Client: The target is a bacterial acyl-ACP thioesterase, an enzyme that releases fatty acids from acyl carrier protein. The site is a patch of strands and loops, and the binder is a 73-residue helical minibinder.

Target sequence: MYTFDSRVRYSEVGEDARITVNAIIDYMQDCTNFQSEDLGVGLEYHKKKQLMWVLNSWQIVIEKYPAMGEEITVGTQAYGFEKMFGYRNFLITDSSGECVAKANSIWVLMDLKKNRPMIVTPEIGDVYGVHDPLEMDYAPRKIKLPESGEKQDGFLVKEYHLDTNHHVNNRQYVQMATEYLPHMESEIKELRAEYRKQAVLGDKIIPVVYTVNSKEIVVALDGEDQKPFAVVQFFLR

Starting binder: MTRRERIKAYLTELIDAVWARIQALYDKTSEKDDAAYARLMEVFDGVFDLLDIIKTADLDETERKIAALERRL

Predicted starting complex, target first:
Amino acid sequence: MYTFDSRVRYSEVGEDARITVNAIIDYMQDCTNFQSEDLGVGLEYHKKKQLMWVLNSWQIVIEKYPAMGEEITVGTQAYGFEKMFGYRNFLITDSSGECVAKANSIWVLMDLKKNRPMIVTPEIGDVYGVHDPLEMDYAPRKIKLPESGEKQDGFLVKEYHLDTNHHVNNRQYVQMATEYLPHMESEIKELRAEYRKQAVLGDKIIPVVYTVNSKEIVVALDGEDQKPFAVVQFFLR
Amino acid sequence: MTRRERIKAYLTELIDAVWARIQALYDKTSEKDDAAYARLMEVFDGVFDLLDIIKTADLDETERKIAALERRL
């Protein structure tokens, strides 16, 4: 497993002085990016080859929320490649070696020249290495929307939402969705995210909130066509 | 083999067959080829989703969904 050590920073905590879910996601994404750079298949490699790994889905199980100043170790490993897909786990542990969070992620390899998913060849996949998948209850990649939800006021995609590819950064969809959680509820125990299409500058996002029960909320971040850019599911403690 | 195991095996063969057809269209760029590529990708996605949930899926519903996806091929 590829790992790096960190300490929870002031900029990474919420009002309770504990790490936020978005900071957990940022640590996991940084870990993947660090591994790719260290293996020589980072940003310059992908730009030269005109390839891109596009995140299709998250499943993140959070056991605890470290406080500001606590030491953590962030780890990642690929566990398979098949057709156009890459499969990757994440693990965050505290200084005692106890689990903070585990994740599964599914990625699609895109050919940027053809704007099509492409096969993950041994040349592309073997550099990462393959490990056995972490033990967790793996959910399906698609999130089934409940029967009815409550539409919210829409908002426009702004420049600060965008990544270097001029699309909304996938972490932003999770951040947008968390705005619809009750502040007085239990902390997030598990989240799932499914990314269906990419939003660009000036697109209108119309959130639809599905309250399944007091511990389960689904947020669909719809476009004007009433089709989601992303779907985020929360399970609360 | 159980019914679930037979359906899972069928879905595995089907997704591989659909993937092969997608690969055959990969380099083609006519308007008809682009439409065929997009349709095959939708079928692929549907079959993949059925495989993803097969452990607990209703098998009658799964077979109905397979038939619907196959009609789009």

How do the two meet?

Consultant: Nothing here has been measured in an assay; structures and binding effects alike are a model's predictions. The site mixes hydrophobic and positively charged side chains. The binder's W19, M41, F44 and F48 cover the area around target M84 and F85, while its Y26 and Y37 lie against target R116. Binder aspartates pair with target K83, K114, R116, R141 and K142. Each variant is built on and compared with the best design so far, called the reference.

Client: What happens with Y26D, Y37I and I53Y together?

Consultant: They are predicted to weaken binding. In the reference, Y26 on helix 1 hydrogen-bonds to target D111 and nestles among K114, R116 and M118. On helix 2, Y37 rests on target R116 and I53 on target P140. The variant cannot be placed reliably, and no single mutation can be blamed.

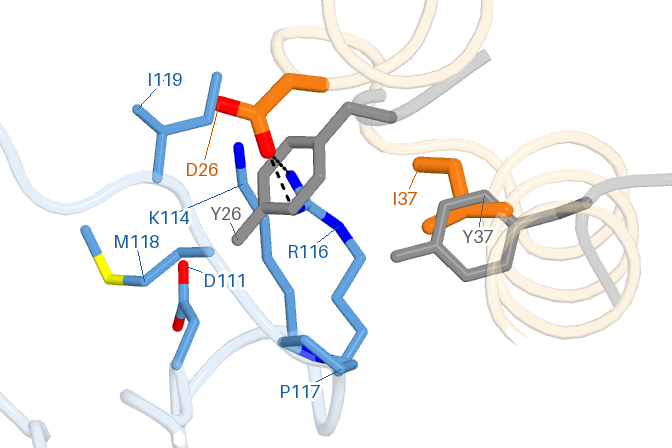
Y26D and Y37I near target D111, R116 and P117, with old side chains gray, new ones orange and target residues blue. Throughout, dashed lines are the polar contacts of just the one model drawn; the text goes by what most predictions agree on, which may be fewer bonds.

Client: And Y37R alone?

Consultant: It scores below the reference. The tyrosine lies against target R116 and hydrogen-bonds to the backbone of P117. With arginine, the binder's position is uncertain; a positive charge beside R116 is plausibly unwelcome.

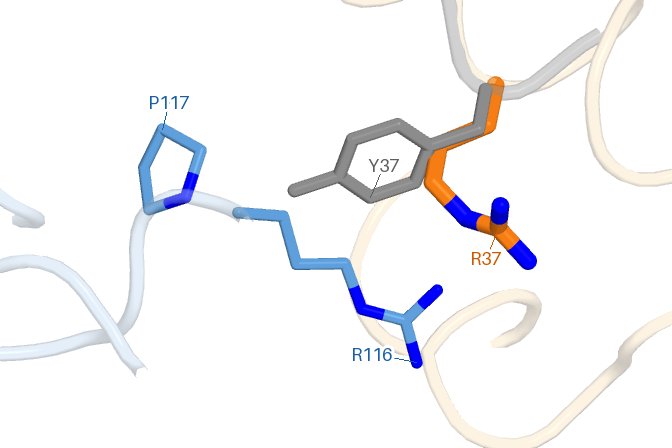
Y37R beside target R116 and P117.

Client: What about D34E, on helix 2?

Consultant: That is expected to enhance affinity greatly, and it becomes the reference. The contacts don't explain why. The aspartate forms a salt bridge with target R116, which the longer glutamate only grazes. Y37 also loses its hydrogen bond to target P117, and D45 its bridge to target K142.

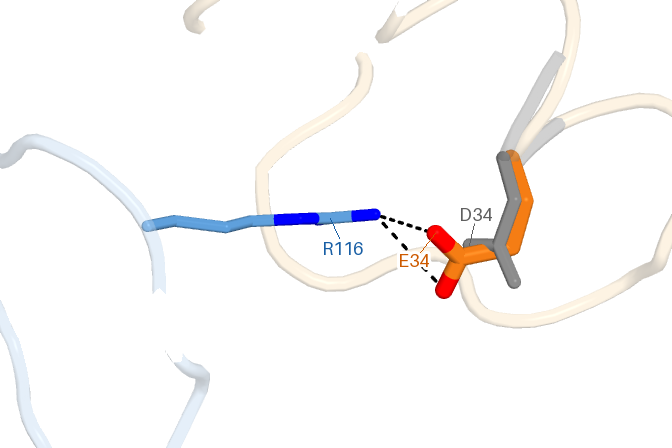
D34E beside target R116.

Client: How does F44L fare?

Consultant: It is predicted to impair binding severely. F44, on helix 2, sits against target K83, M84 and F85, and the leucine variant has no dependable placement. Leucine is also hydrophobic, so the ring's size and flat face probably matter.

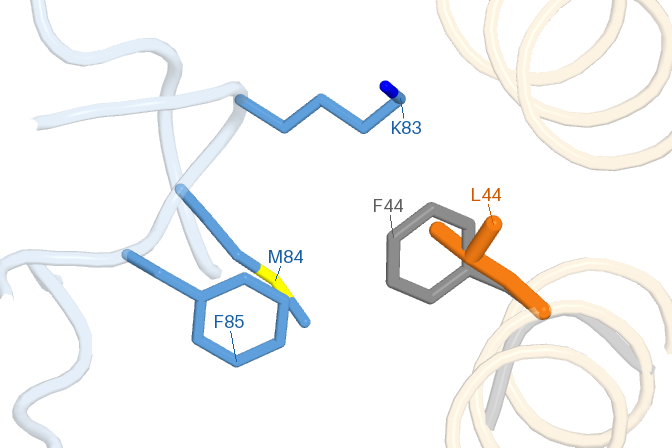
F44L laid onto the reference pose, with target K83, M84 and F85.

Client: Suppose E34L, Y37H and F48M are combined.

Consultant: The variant scores far below the reference. L34 still only brushes target R116, and H37 still leans on it. F48, on helix 2, spans target F85 and R141, whereas methionine keeps only F85. Binder D52 also lets go of target P140 and the R141 backbone. That end of the interface may loosen, though the mutations' effects cannot be separated.

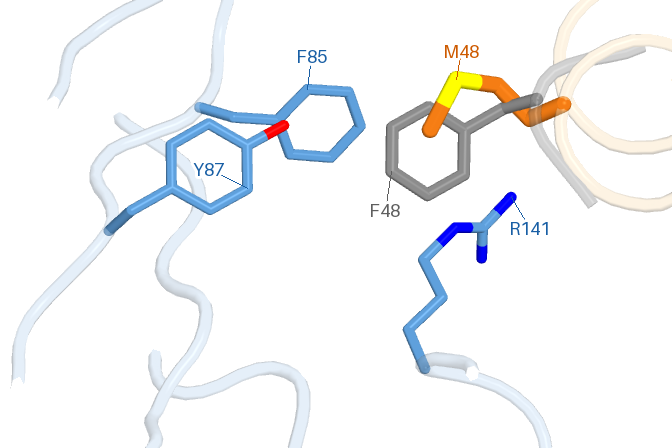
F48M with target F85, Y87 and R141.

Client: What does E34W do?

Consultant: Predicted binding is about the same, so E34 stays. Tryptophan settles against target R116, which glutamate hardly reaches, but the added contact brings no evident benefit. Position 34 apparently does not require an acid.

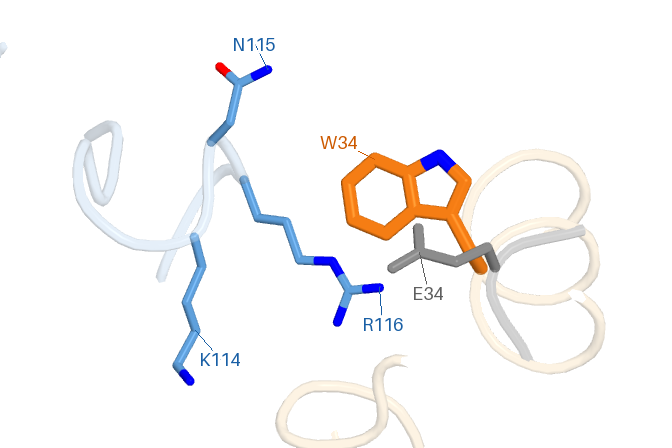
E34W near target K114, N115 and R116.

Client: And F44V?

Consultant: It is expected to reduce affinity sharply, and no trustworthy pose emerges. Valine is probably too short to replace the ring across target K83, M84 and F85, and its branching suits helices poorly. As with leucine, being hydrophobic seems insufficient.

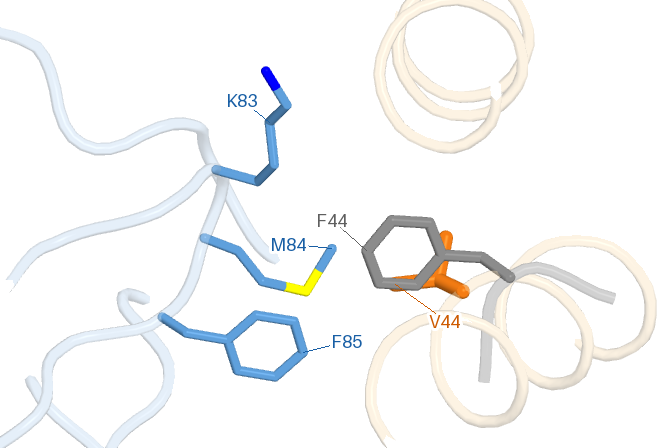
F44V with target K83, M84 and F85.

Client: What about Y26R?

Consultant: This mutation is predicted to diminish binding. The tyrosine's network with target D111, K114, R116 and M118 disappears, and the binder adopts a different pose in which R26 merely skims target K227. Arginine could in principle pair with D111, but the neighbouring positive charges may repel it.

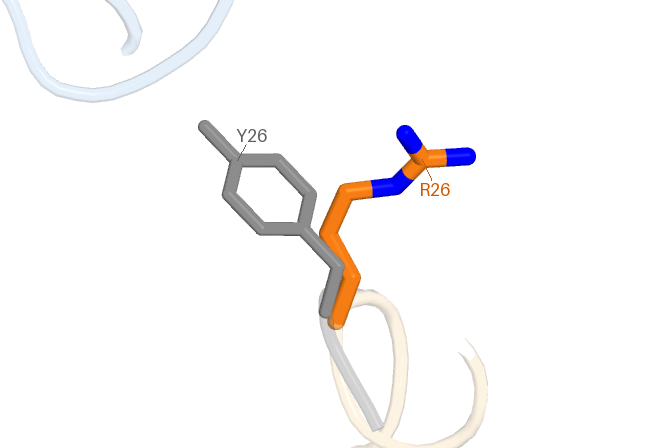
Y26R, with the old binder laid onto the new pose.

Client: How does Y37Q compare?

Consultant: It scores below the reference. Glutamine still lies against target R116 and adds hydrogen bonds to it and to the backbones of K114 and N115. The pose shifts, however. Binder Y26, T29 and E31 find new contacts, while L25 loses its backbone bond to target R116 and Y26 its packing against target D111 and K114. The gains apparently don't repay that disturbance.

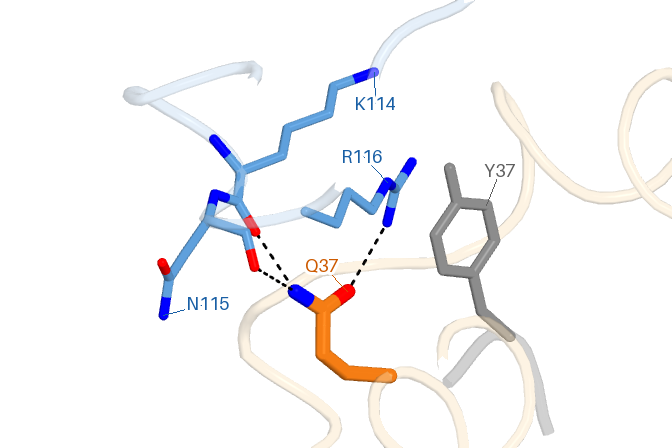
Y37Q with target K114, N115 and R116, the old binder laid onto the new pose.

Client: What comes of D16L, Y26F and K28V?

Consultant: Together they are predicted to weaken binding greatly, and the binder's placement is unresolved. On helix 1, D16L removes the charge that pairs with target K83, and Y26F the hydroxyl suited to bonding with target D111. K28V alters a loop residue whose backbone bonds to target R116. Any of these could contribute.

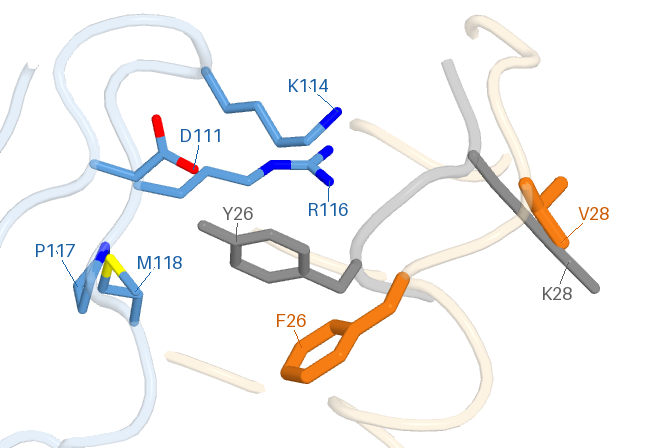
Y26F and K28V laid onto the reference pose, near target D111, K114 and R116.

Client: And Y26L by itself?

Consultant: It scores far below the reference, with no reliable pose. Leucine can neither hydrogen-bond to target D111 nor offer a broad ring to K114, R116 and M118, which suggests that tyrosine's combination of shape and polar tip matters here.

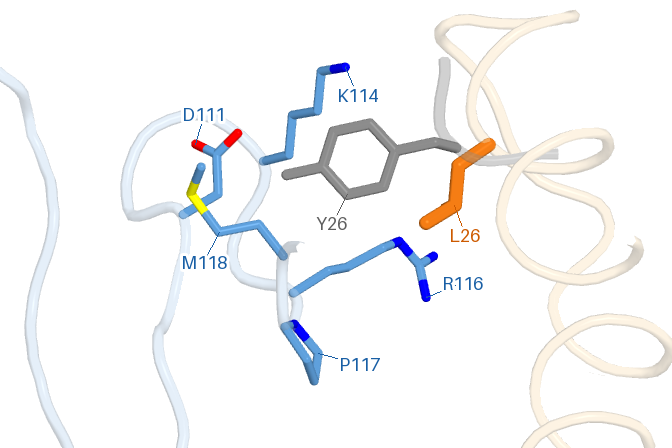
Y26L with target D111, K114, R116 and M118.

Client: What does F48Q do?

Consultant: It is predicted to improve binding and is carried forward. Glutamine lies against target F85 and R141, as phenylalanine does. Binder D45 gains a backbone hydrogen bond to target R141 and a salt bridge with K142, and binder D52 trades its bond to the R141 backbone for a salt bridge. Y26 stops packing against target R116. A polar side chain may suit this charged edge, letting the nearby acids engage.

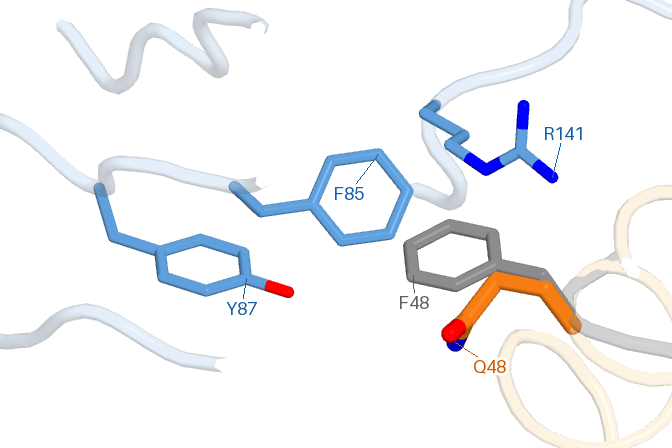
F48Q with target F85, Y87 and R141.

Client: What about K32E, Q48F and L51R, all on helix 2?

Consultant: The set is predicted to strengthen binding and becomes the reference. L51 has no lasting contact, but R51 forms a salt bridge with target E82. The restored F48 meets target E82 and F85, while position 32 stays out of steady contact. Elsewhere, E34 bridges to target R116 and Y26 rests on it again, though D45 and D52 give up their new links to target R141. The E82 bridge is a likely contributor, but this variant alone cannot establish that.

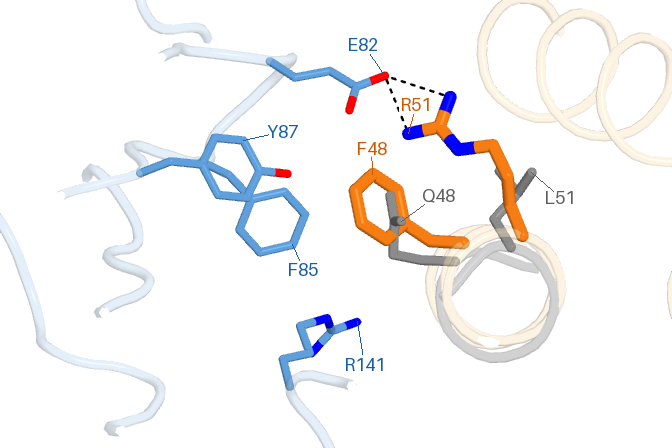
Q48F and L51R with target E82, F85, Y87 and R141.

Client: How do E34K, F48M and K55D fare?

Consultant: They are expected to reduce affinity. K34 replaces the bridge to target R116 with a glancing contact between like charges. M48 keeps target F85 but loses E82, and D52 loses its bond to the target's R141 backbone. Loop position 55 has no stable contact either way. Each mutation's share is unclear.

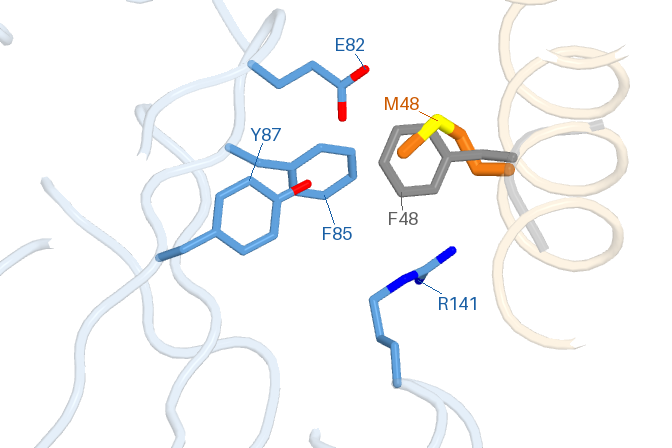
F48M with target E82, F85, Y87 and R141.

Client: And L25K, on helix 1?

Consultant: It scores about level with the reference, which keeps L25. Both residues hydrogen-bond to target R116 through their backbone, which probably explains why the side chain makes little difference.

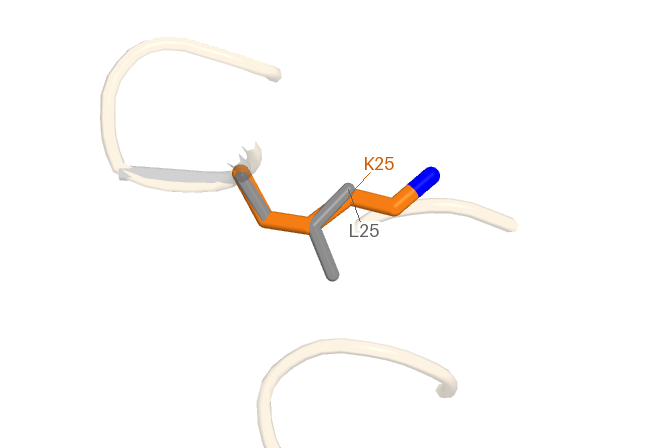
L25K on the binder.

Client: What happens with F48M, R51A and I53G?

Consultant: This combination is predicted to impair binding. Positions 48 and 51 both lose target E82, glycine gives up isoleucine's contact with target P140, and E34 no longer bridges to target R116. Glycine may also destabilize the helix, so there are several possible causes.

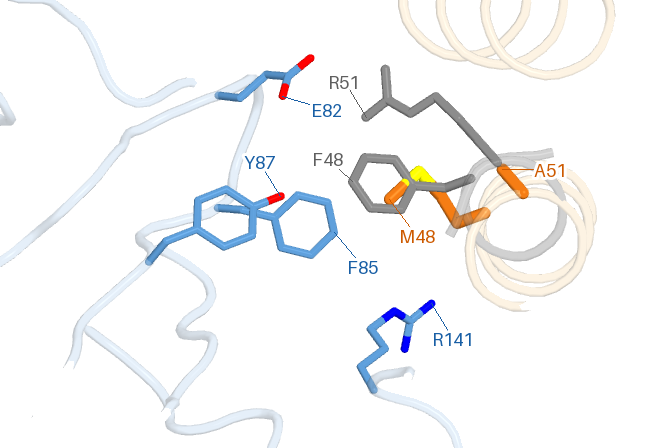
F48M and R51A with target E82, F85, Y87 and R141.

Client: What about Q23M, Y37L and R51L?

Consultant: They are predicted to diminish binding greatly, leaving the pose in doubt. Q23, on helix 1, only grazes target I119, whereas Y37 lies against target R116 and R51 pairs with target E82. Losing the ring and the charge seems the likelier cause, though neither is isolated here.

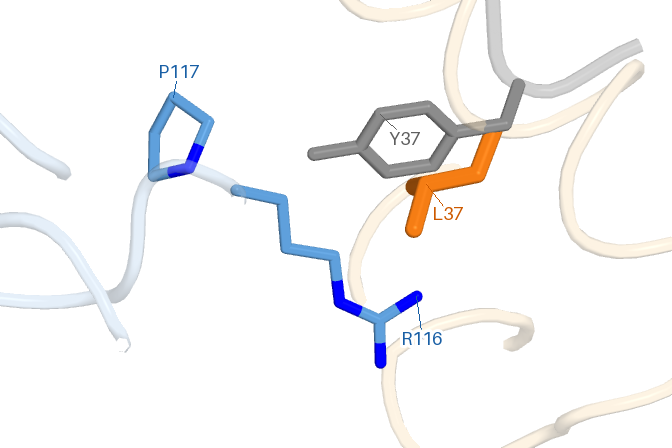
Y37L beside target R116 and P117.

Client: And R51M alone?

Consultant: It scores below the reference. Methionine is long but uncharged, and the salt bridge to target E82 vanishes. F48 moves from target E82 to R141, while E34 and D45 lose their bridges to target R116 and K142, respectively. This single mutation supports the inference that arginine's charge helps hold helix 2 in place.

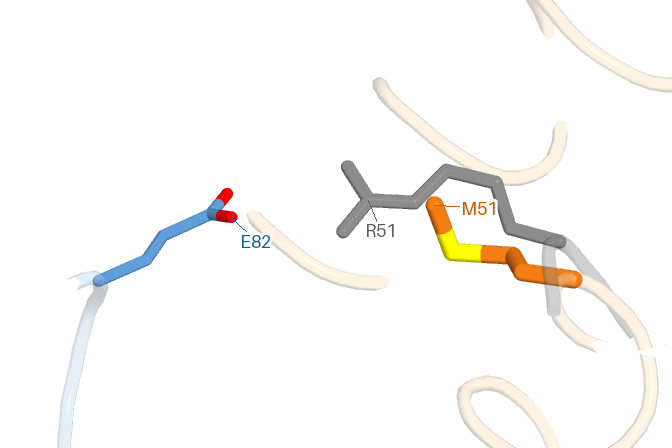
R51M beside target E82.

Client: Which design is best overall?

Consultant: The one carrying K32E, D34E and L51R, with position 48 back at phenylalanine. It scores far above the start, and its interface is predicted with confidence.

Its sequence: MTRRERIKAYLTELIDAVWARIQALYDKTSEEDEAAYARLMEVFDGVFDLRDIIKTADLDETERKIAALERRL

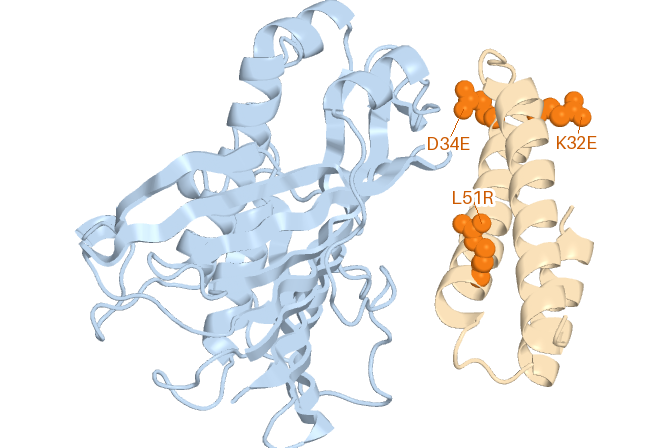
The final complex, with the target pale blue, the binder pale orange and side chains that differ from the start as orange spheres.

Client: So what does this target want from a binder?

Consultant: The predictions favor aromatic anchors surrounded by complementary charges. The best-supported anchors are tyrosine at 26, bonding to target D111; tyrosine at 37, against target R116; and phenylalanine at 44, across target K83, M84 and F85. Arginine is favored at 51, opposite target E82. The modelled interface also keeps the packing of W19, M41 and I53, and acids at 16, 27, 45 and 49 facing the target's basic residues, although none of these is varied alone.

At 34, glutamate scores far above aspartate, with tryptophan about level with glutamate. Position 48 accepts glutamine or, alongside R51, phenylalanine, while methionine appears there only in lower-scoring combinations. Position 25 tolerates lysine. The predictions argue against smaller aliphatic residues at 26 or 44, arginine at 26 or 37, glutamine at 37 despite its added hydrogen bonds, and removing the positive charge at 51.